Scientist: The target is Golgi-associated plant pathogenesis-related protein 1, from Anthozoa.

Target sequence: MTIKLIILVLSFNLQACDPKCQLECLKMHNYYRALHDSPPLSCDPELAKSAQSWTDQQAADGRMYHSKWTDQYTESISWKGWGWKGMEKMEGAIPGATRSWYSEIKNDYNYQSGEGNGQAIGHFQAVTWKGEERLGCGLNIKAAGTKAGTFVTAHYAPASHASMDKKKQAPDNIKPRKQPGLCILQLGP

Starting minibinder: QEEYSDEELEEVRAALIAFMIAAAARVAAAGSEEGLKNPLQRRIYRKVKKYLKEQGIDPEKDLGKITDKQIREIIKIIIELINN

A model of the two together, with the target as the first chain:
Amino acid sequence: MTIKLIILVLSFNLQACDPKCQLECLKMHNYYRALHDSPPLSCDPELAKSAQSWTDQQAADGRMYHSKWTDQYTESISWKGWGWKGMEKMEGAIPGATRSWYSEIKNDYNYQSGEGNGQAIGHFQAVTWKGEERLGCGLNIKAAGTKAGTFVTAHYAPASHASMDKKKQAPDNIKPRKQPGLCILQLGP
Amino acid sequence: QEEYSDEELEEVRAALIAFMIAAAARVAAAGSEEGLKNPLQRRIYRKVKKYLKEQGIDPEKDLGKITDKQIREIIKIIIELINN
């Protein structure tokens, strides 16, 4: 009884991406997009609902996995666990996920080929992809159980990064970063 | 005096750590503790953060260092706040 009440109080209303969270997600994306001459995204309430729903599904299932393919949005997902030593510095779930997605640029991303060094680059592409116009984000902070930790999802529309021809489309959708190398990667939003 | 099983203590520990991380993130995003919309949660955050600092635990880096004894004290803090 008492333990369940404490857990309920600690968990109440901390498991969703509210309007401030959506704005933070939007500002983080648009900061990185500006570095690549990509137009800013706008917040889309329907994408916010779909991203939140998928975030909640992953948390409920205790699994980090993509939603069923659709032509309605491109999807980025993130999970960060606490582990027995795993308490991380309080960077914030949305800034942390967005920075992690963007940091794939460091995997030797090649603007002509749309490829990297064999390590992942697809989240970097999704964050910066010119053909996307709208954004919605989801957040779930799972206190206990399988994959306890922080789940974040971003949905982008139009789903132009999810197209069959994304390697061919990459040079037109991601321009070189304006000031690579100096202190910009450390300054993130 | 409080009779909590090891499993119950670990459930509270996990929920508390998740709470402290999520609360700090919302406070940072808002630039103030008003980022925590629930007044009870805001009071819990303040009181637990103060207690941890008094125990020499950095609430931003050292949440894994909280002992079972300290979890029992935090449970007392939270129960008091729920009841007042």

Colleague: Both the structures and the binding changes come from computation, not measurement.

Scientist: What happens with binder Ala15 to Tyr, in helix 1?

Colleague: Predicted binding is stronger. Alanine touches target Ile7 and Leu10, while tyrosine keeps Ile7 and trades Leu10 for Ser11 and Ala143. The ring probably helps by bridging the target's helix and a separate loop. This design becomes the reference, the best so far and the base for further substitutions.

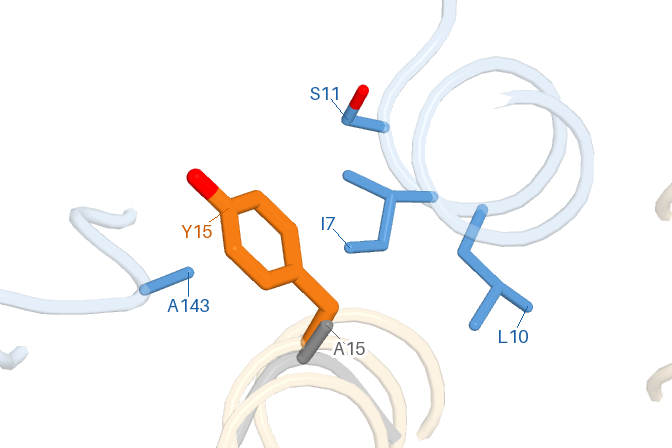
Ala15 to Tyr, with the old side chain gray, the new one orange, and target Ile7, Leu10, Ser11 and Ala143 blue. Each close-up shows one of several predicted models, with close polar atoms joined by dashes; the discussion ignores those that don't recur across predictions.

Scientist: And Glu8 to Pro together with Arg13 to Ala, in the same helix?

Colleague: Predicted affinity decreases. Glu8 rests against target Ile3 and Arg13 has no consistent partner, but the altered binder cannot be placed reliably. Proline may disturb the helix, though the two effects cannot be separated.

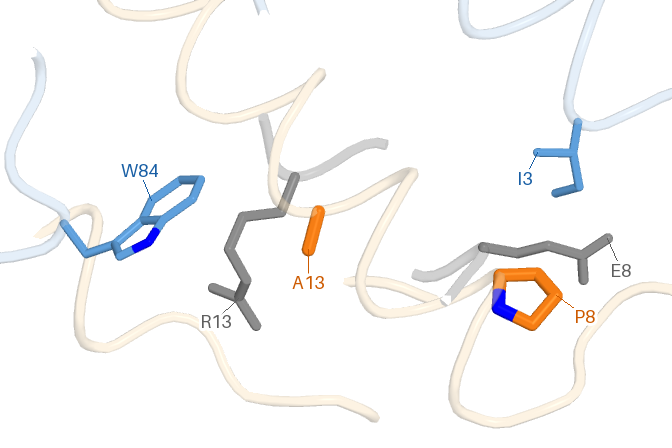
Glu8 to Pro and Arg13 to Ala, with target Ile3 and Trp84.

Scientist: What about Ala22 to Thr, further along helix 1?

Colleague: Predicted binding is about the same, so alanine stays. Both residues touch target Leu14. Elsewhere, contacts with target Trp82 disappear while others form with Leu10 and Met87, perhaps an even trade.

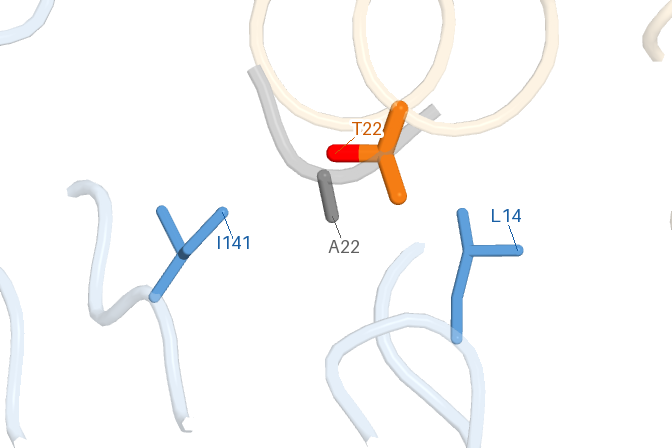
Ala22 to Thr, with target Leu14 and Ile141.

Scientist: How does Glu60 to Val, in a binder loop, fare?

Colleague: The modelled interaction hardly changes, and glutamate is kept. The side chain's partner switches from target Met90 to Lys89, and binder Ile17 leaves target Trp84. The charge here seems to matter little.

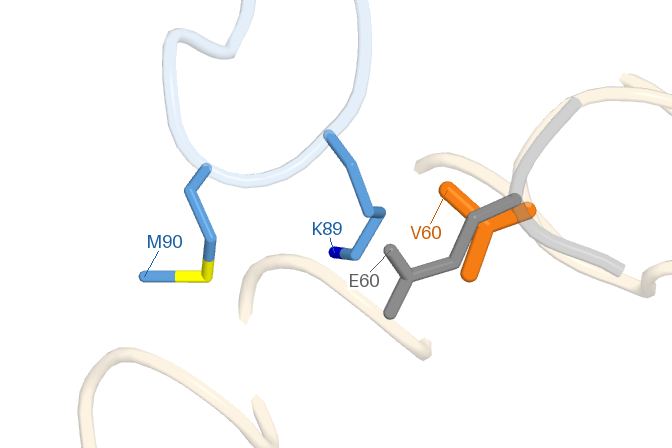
Glu60 to Val, with target Lys89 and Met90.

Scientist: And Phe19 to Val, in helix 1?

Colleague: That design is predicted to bind more weakly. Phenylalanine lies against target Leu10 and Leu14, whereas valine yields no dependable bound arrangement. It is probably too short to span those hydrophobic side chains.

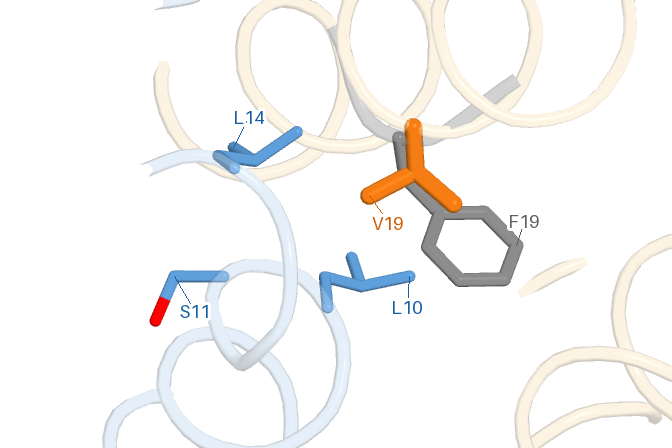
Phe19 to Val, with target Leu10, Ser11 and Leu14.

Scientist: What does Arg26 to Val, also in helix 1, do?

Colleague: Predicted affinity increases, making this the reference. Arginine touches target Leu14, hydrogen-bonds to the backbone of Leu14 and Ala16, and forms a salt bridge with Asp18. Valine gives up the polar links and nestles against target Leu14 and Ile141. A compact hydrophobic group may suit that patch better, although the binder also shifts, bringing its Tyr15 onto target Ala144 and Gly145.

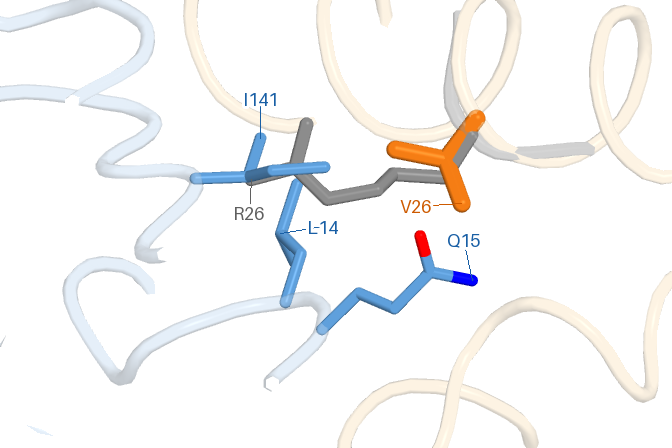
Arg26 to Val, with the old binder overlaid on the new pose beside target Leu14, Gln15 and Ile141.

Scientist: What about Asn38 to Phe, in the loop after helix 1?

Colleague: Predicted binding is much weaker. Asparagine grazes target Phe12, and the ring only brushes target Asn13. Binder Leu36 loses its contact with target Leu14, as does the backbone of binder Lys37. The bulk seems to unsettle this loop without finding a surface to cover.

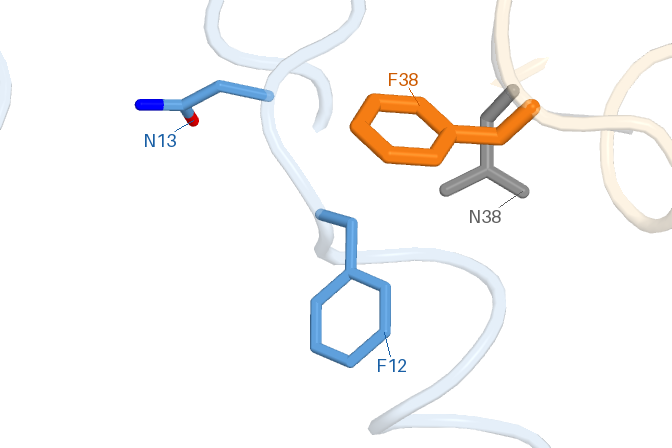
Asn38 to Phe, with target Phe12 and Asn13.

Scientist: And Ala18 to Gln in helix 1, with Lys37 to Asn in that loop?

Colleague: The pair is superior by the score, and both enter the reference. Gln18 settles against target Ala144, which alanine scarcely reaches. Asn37 keeps lysine's backbone hydrogen bond with target Leu14 and its contact with Gln15, but exchanges a salt bridge to target Asp18 for a hydrogen bond to the Ala16 backbone. Either substitution, or both, could be responsible.

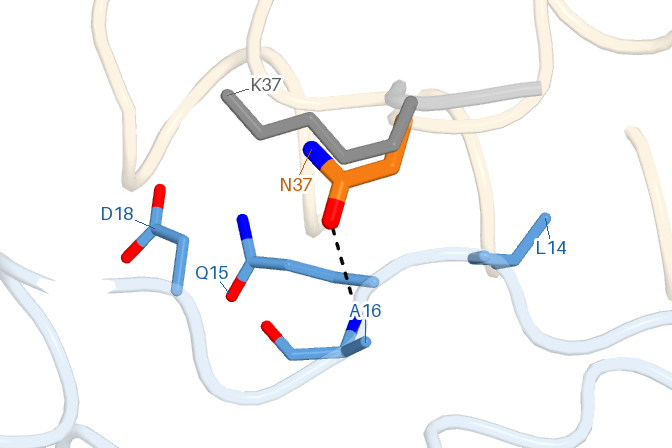
Lys37 to Asn, with target Leu14, Gln15, Ala16 and Asp18.

Scientist: What follows from Asn37 to Asp?

Colleague: The modelled interaction gets far weaker. The links to target Leu14, Gln15 and Ala16 vanish, along with binder Gly35's hydrogen bond to target Gln15. Aspartate's side chain cannot donate a hydrogen bond and may be repelled by target Asp18, which could dislodge the loop.

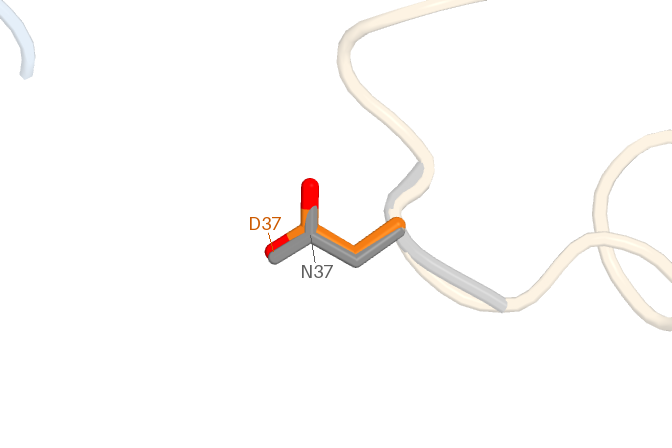
Asn37 to Asp, with the old binder overlaid on the new pose and no target residue near enough to draw.

Scientist: How about Tyr15 to Ala, restoring the starting residue?

Colleague: Predicted affinity is roughly unchanged, so tyrosine remains. The ring covers target Ile7, Ala144 and Gly145, while alanine merely skims Ile7, Leu10 and Ala144. The contacts don't explain the tie; tyrosine's earlier advantage may depend on the surrounding design.

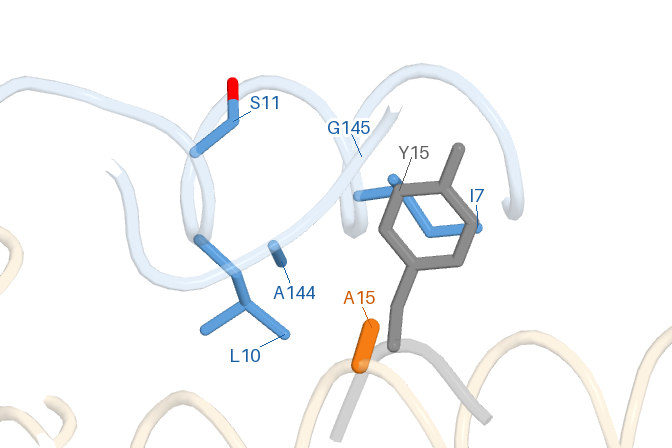
Tyr15 to Ala, with target Ile7, Leu10, Ser11, Ala144 and Gly145.

Scientist: And Ala25 to Pro, in helix 1?

Colleague: It is inferior by the score. Both residues touch target Met90, but neighbouring binder Val26 loses target Leu14. Proline lacks the backbone hydrogen that helices use for bonding, so local distortion is plausible.

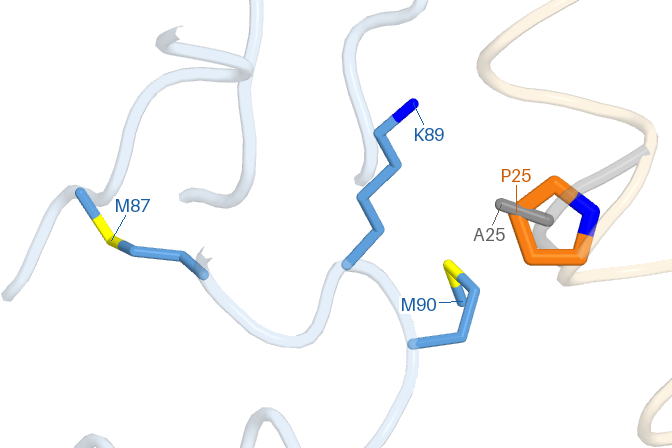
Ala25 to Pro, with target Met87, Lys89 and Met90.

Scientist: What does Asn38 to Phe do in the current reference?

Colleague: This time the design is predicted to bind more tightly, and it becomes the reference. Where asparagine makes only glancing contacts, the ring lies against target Phe12, Asn13, Gln15 and Ala16, though binder Gln41 loses a hydrogen bond to target Phe12. The difference from the earlier attempt is binder Gln18 and Asn37. The adjacent Asn37 may hold the loop so that the ring fits.

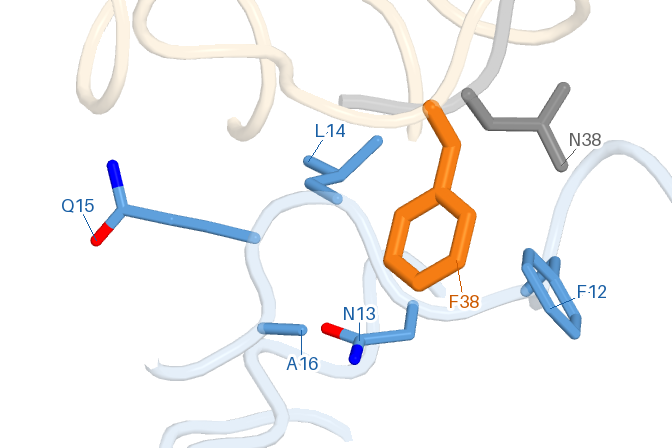
Asn38 to Phe, with target Phe12, Asn13, Leu14, Gln15 and Ala16.

Scientist: What about Tyr15 to His?

Colleague: Predicted affinity decreases sharply. Tyrosine now reaches target Ile7, Leu10, Ser11, Ala144 and Gly145; histidine retains only Ile7. The binder moves, its Gln18 leaving target Ala144 and Gly145, and its Phe19 leaving target Leu14. Since alanine is tolerated in the preceding reference, size alone is an unlikely cause. The polar ring may favor a poorer arrangement.

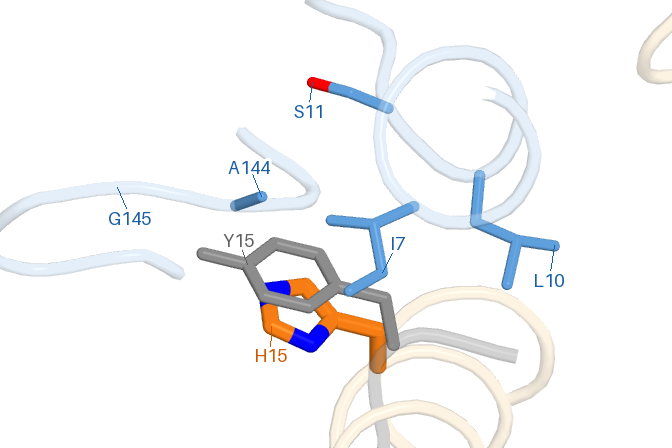
Tyr15 to His, with target Ile7, Leu10, Ser11, Ala144 and Gly145.

Scientist: And Phe38 to Met?

Colleague: The design is predicted to bind much more weakly. Methionine holds on to target Phe12 but misses Asn13, Gln15 and Ala16. A flexible chain apparently cannot replace a broad, flat ring in this version of the loop.

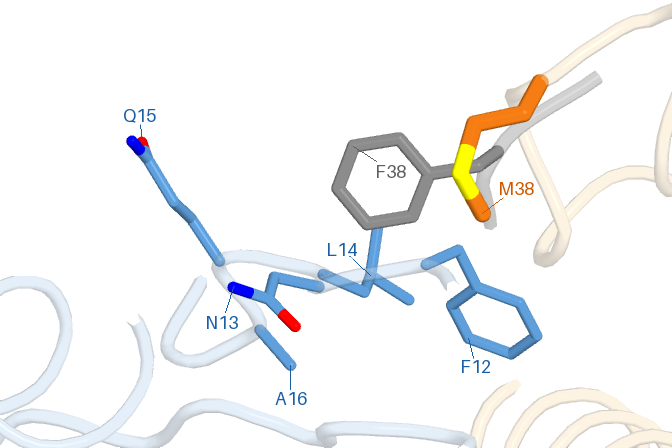
Phe38 to Met, with target Phe12, Asn13, Leu14, Gln15 and Ala16.

Scientist: How does Gln41 to Glu, in helix 2, fare?

Colleague: It is far inferior by the score. Contacts with target Phe12 and Leu14 survive, but the hydrogen bond to the Val9 backbone goes, and binder Phe38 loses target Ala16. Glutamate has a similar shape but no side-chain donor, so it probably presents a negative charge to a backbone oxygen.

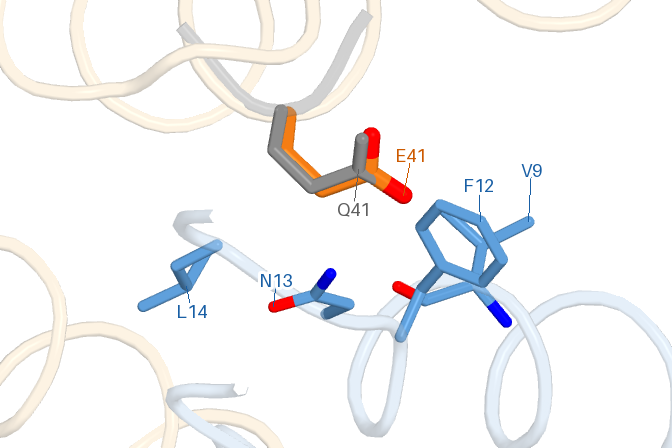
Gln41 to Glu, with target Val9, Phe12, Asn13 and Leu14.

Scientist: And Ala23 to Glu, in helix 1?

Colleague: The modelled interaction gets much weaker. Alanine lightly touches target Leu14; with glutamate, the binder's placement is uncertain. A larger, charged group may fit poorly beside that leucine.

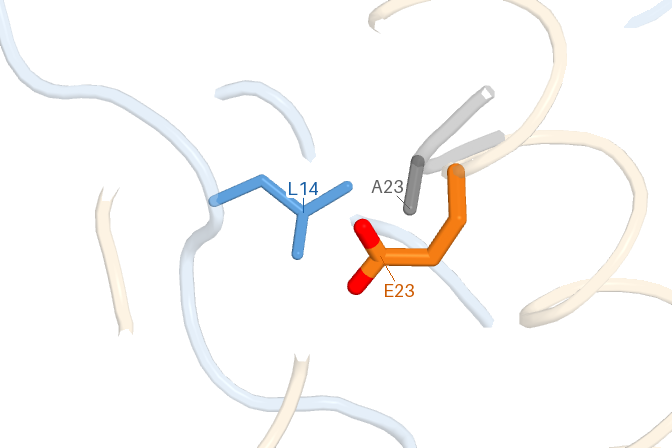
Ala23 to Glu, with target Leu14.

Scientist: Which design is best overall?

Colleague: The one carrying Ala15 to Tyr, Ala18 to Gln, Arg26 to Val, Lys37 to Asn and Asn38 to Phe. Its predicted binding is far stronger than the starting design's, and its interface is modelled with confidence.

Final sequence: QEEYSDEELEEVRAYLIQFMIAAAAVVAAAGSEEGLNFPLQRRIYRKVKKYLKEQGIDPEKDLGKITDKQIREIIKIIIELINN

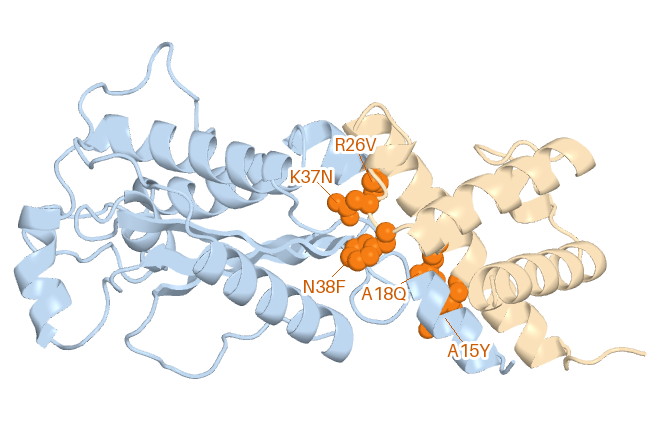
The final complex, with the target pale blue, the binder pale orange, and side chains that differ from the start as orange spheres.

Scientist: So what does this target want from a binder?

Colleague: The predictions favor hydrophobic cover for the target's helix from Ile3 to Leu10, supplied by binder Val12, Leu16, Leu40, Ile75, Ile78, Ile79 and Ile82, though none of these is varied here. Around target Leu14, they favor a large ring at binder position 19, a compact hydrophobic residue at 26 and a small one at 23. Binder Tyr15 and Gln18 reach the target's loop at Ala144 and Gly145, although tyrosine's advantage depends on context.

They also favor neutral amides at binder positions 37 and 41, able to hydrogen-bond to the target's backbone. Phenylalanine at 38 helps with Gln18 and Asn37 present, but hurts in the design lacking them. The substitutions to avoid are acidic residues at 23, 37 and 41, histidine at 15, valine at 19, methionine in place of Phe38, and probably proline within helix 1.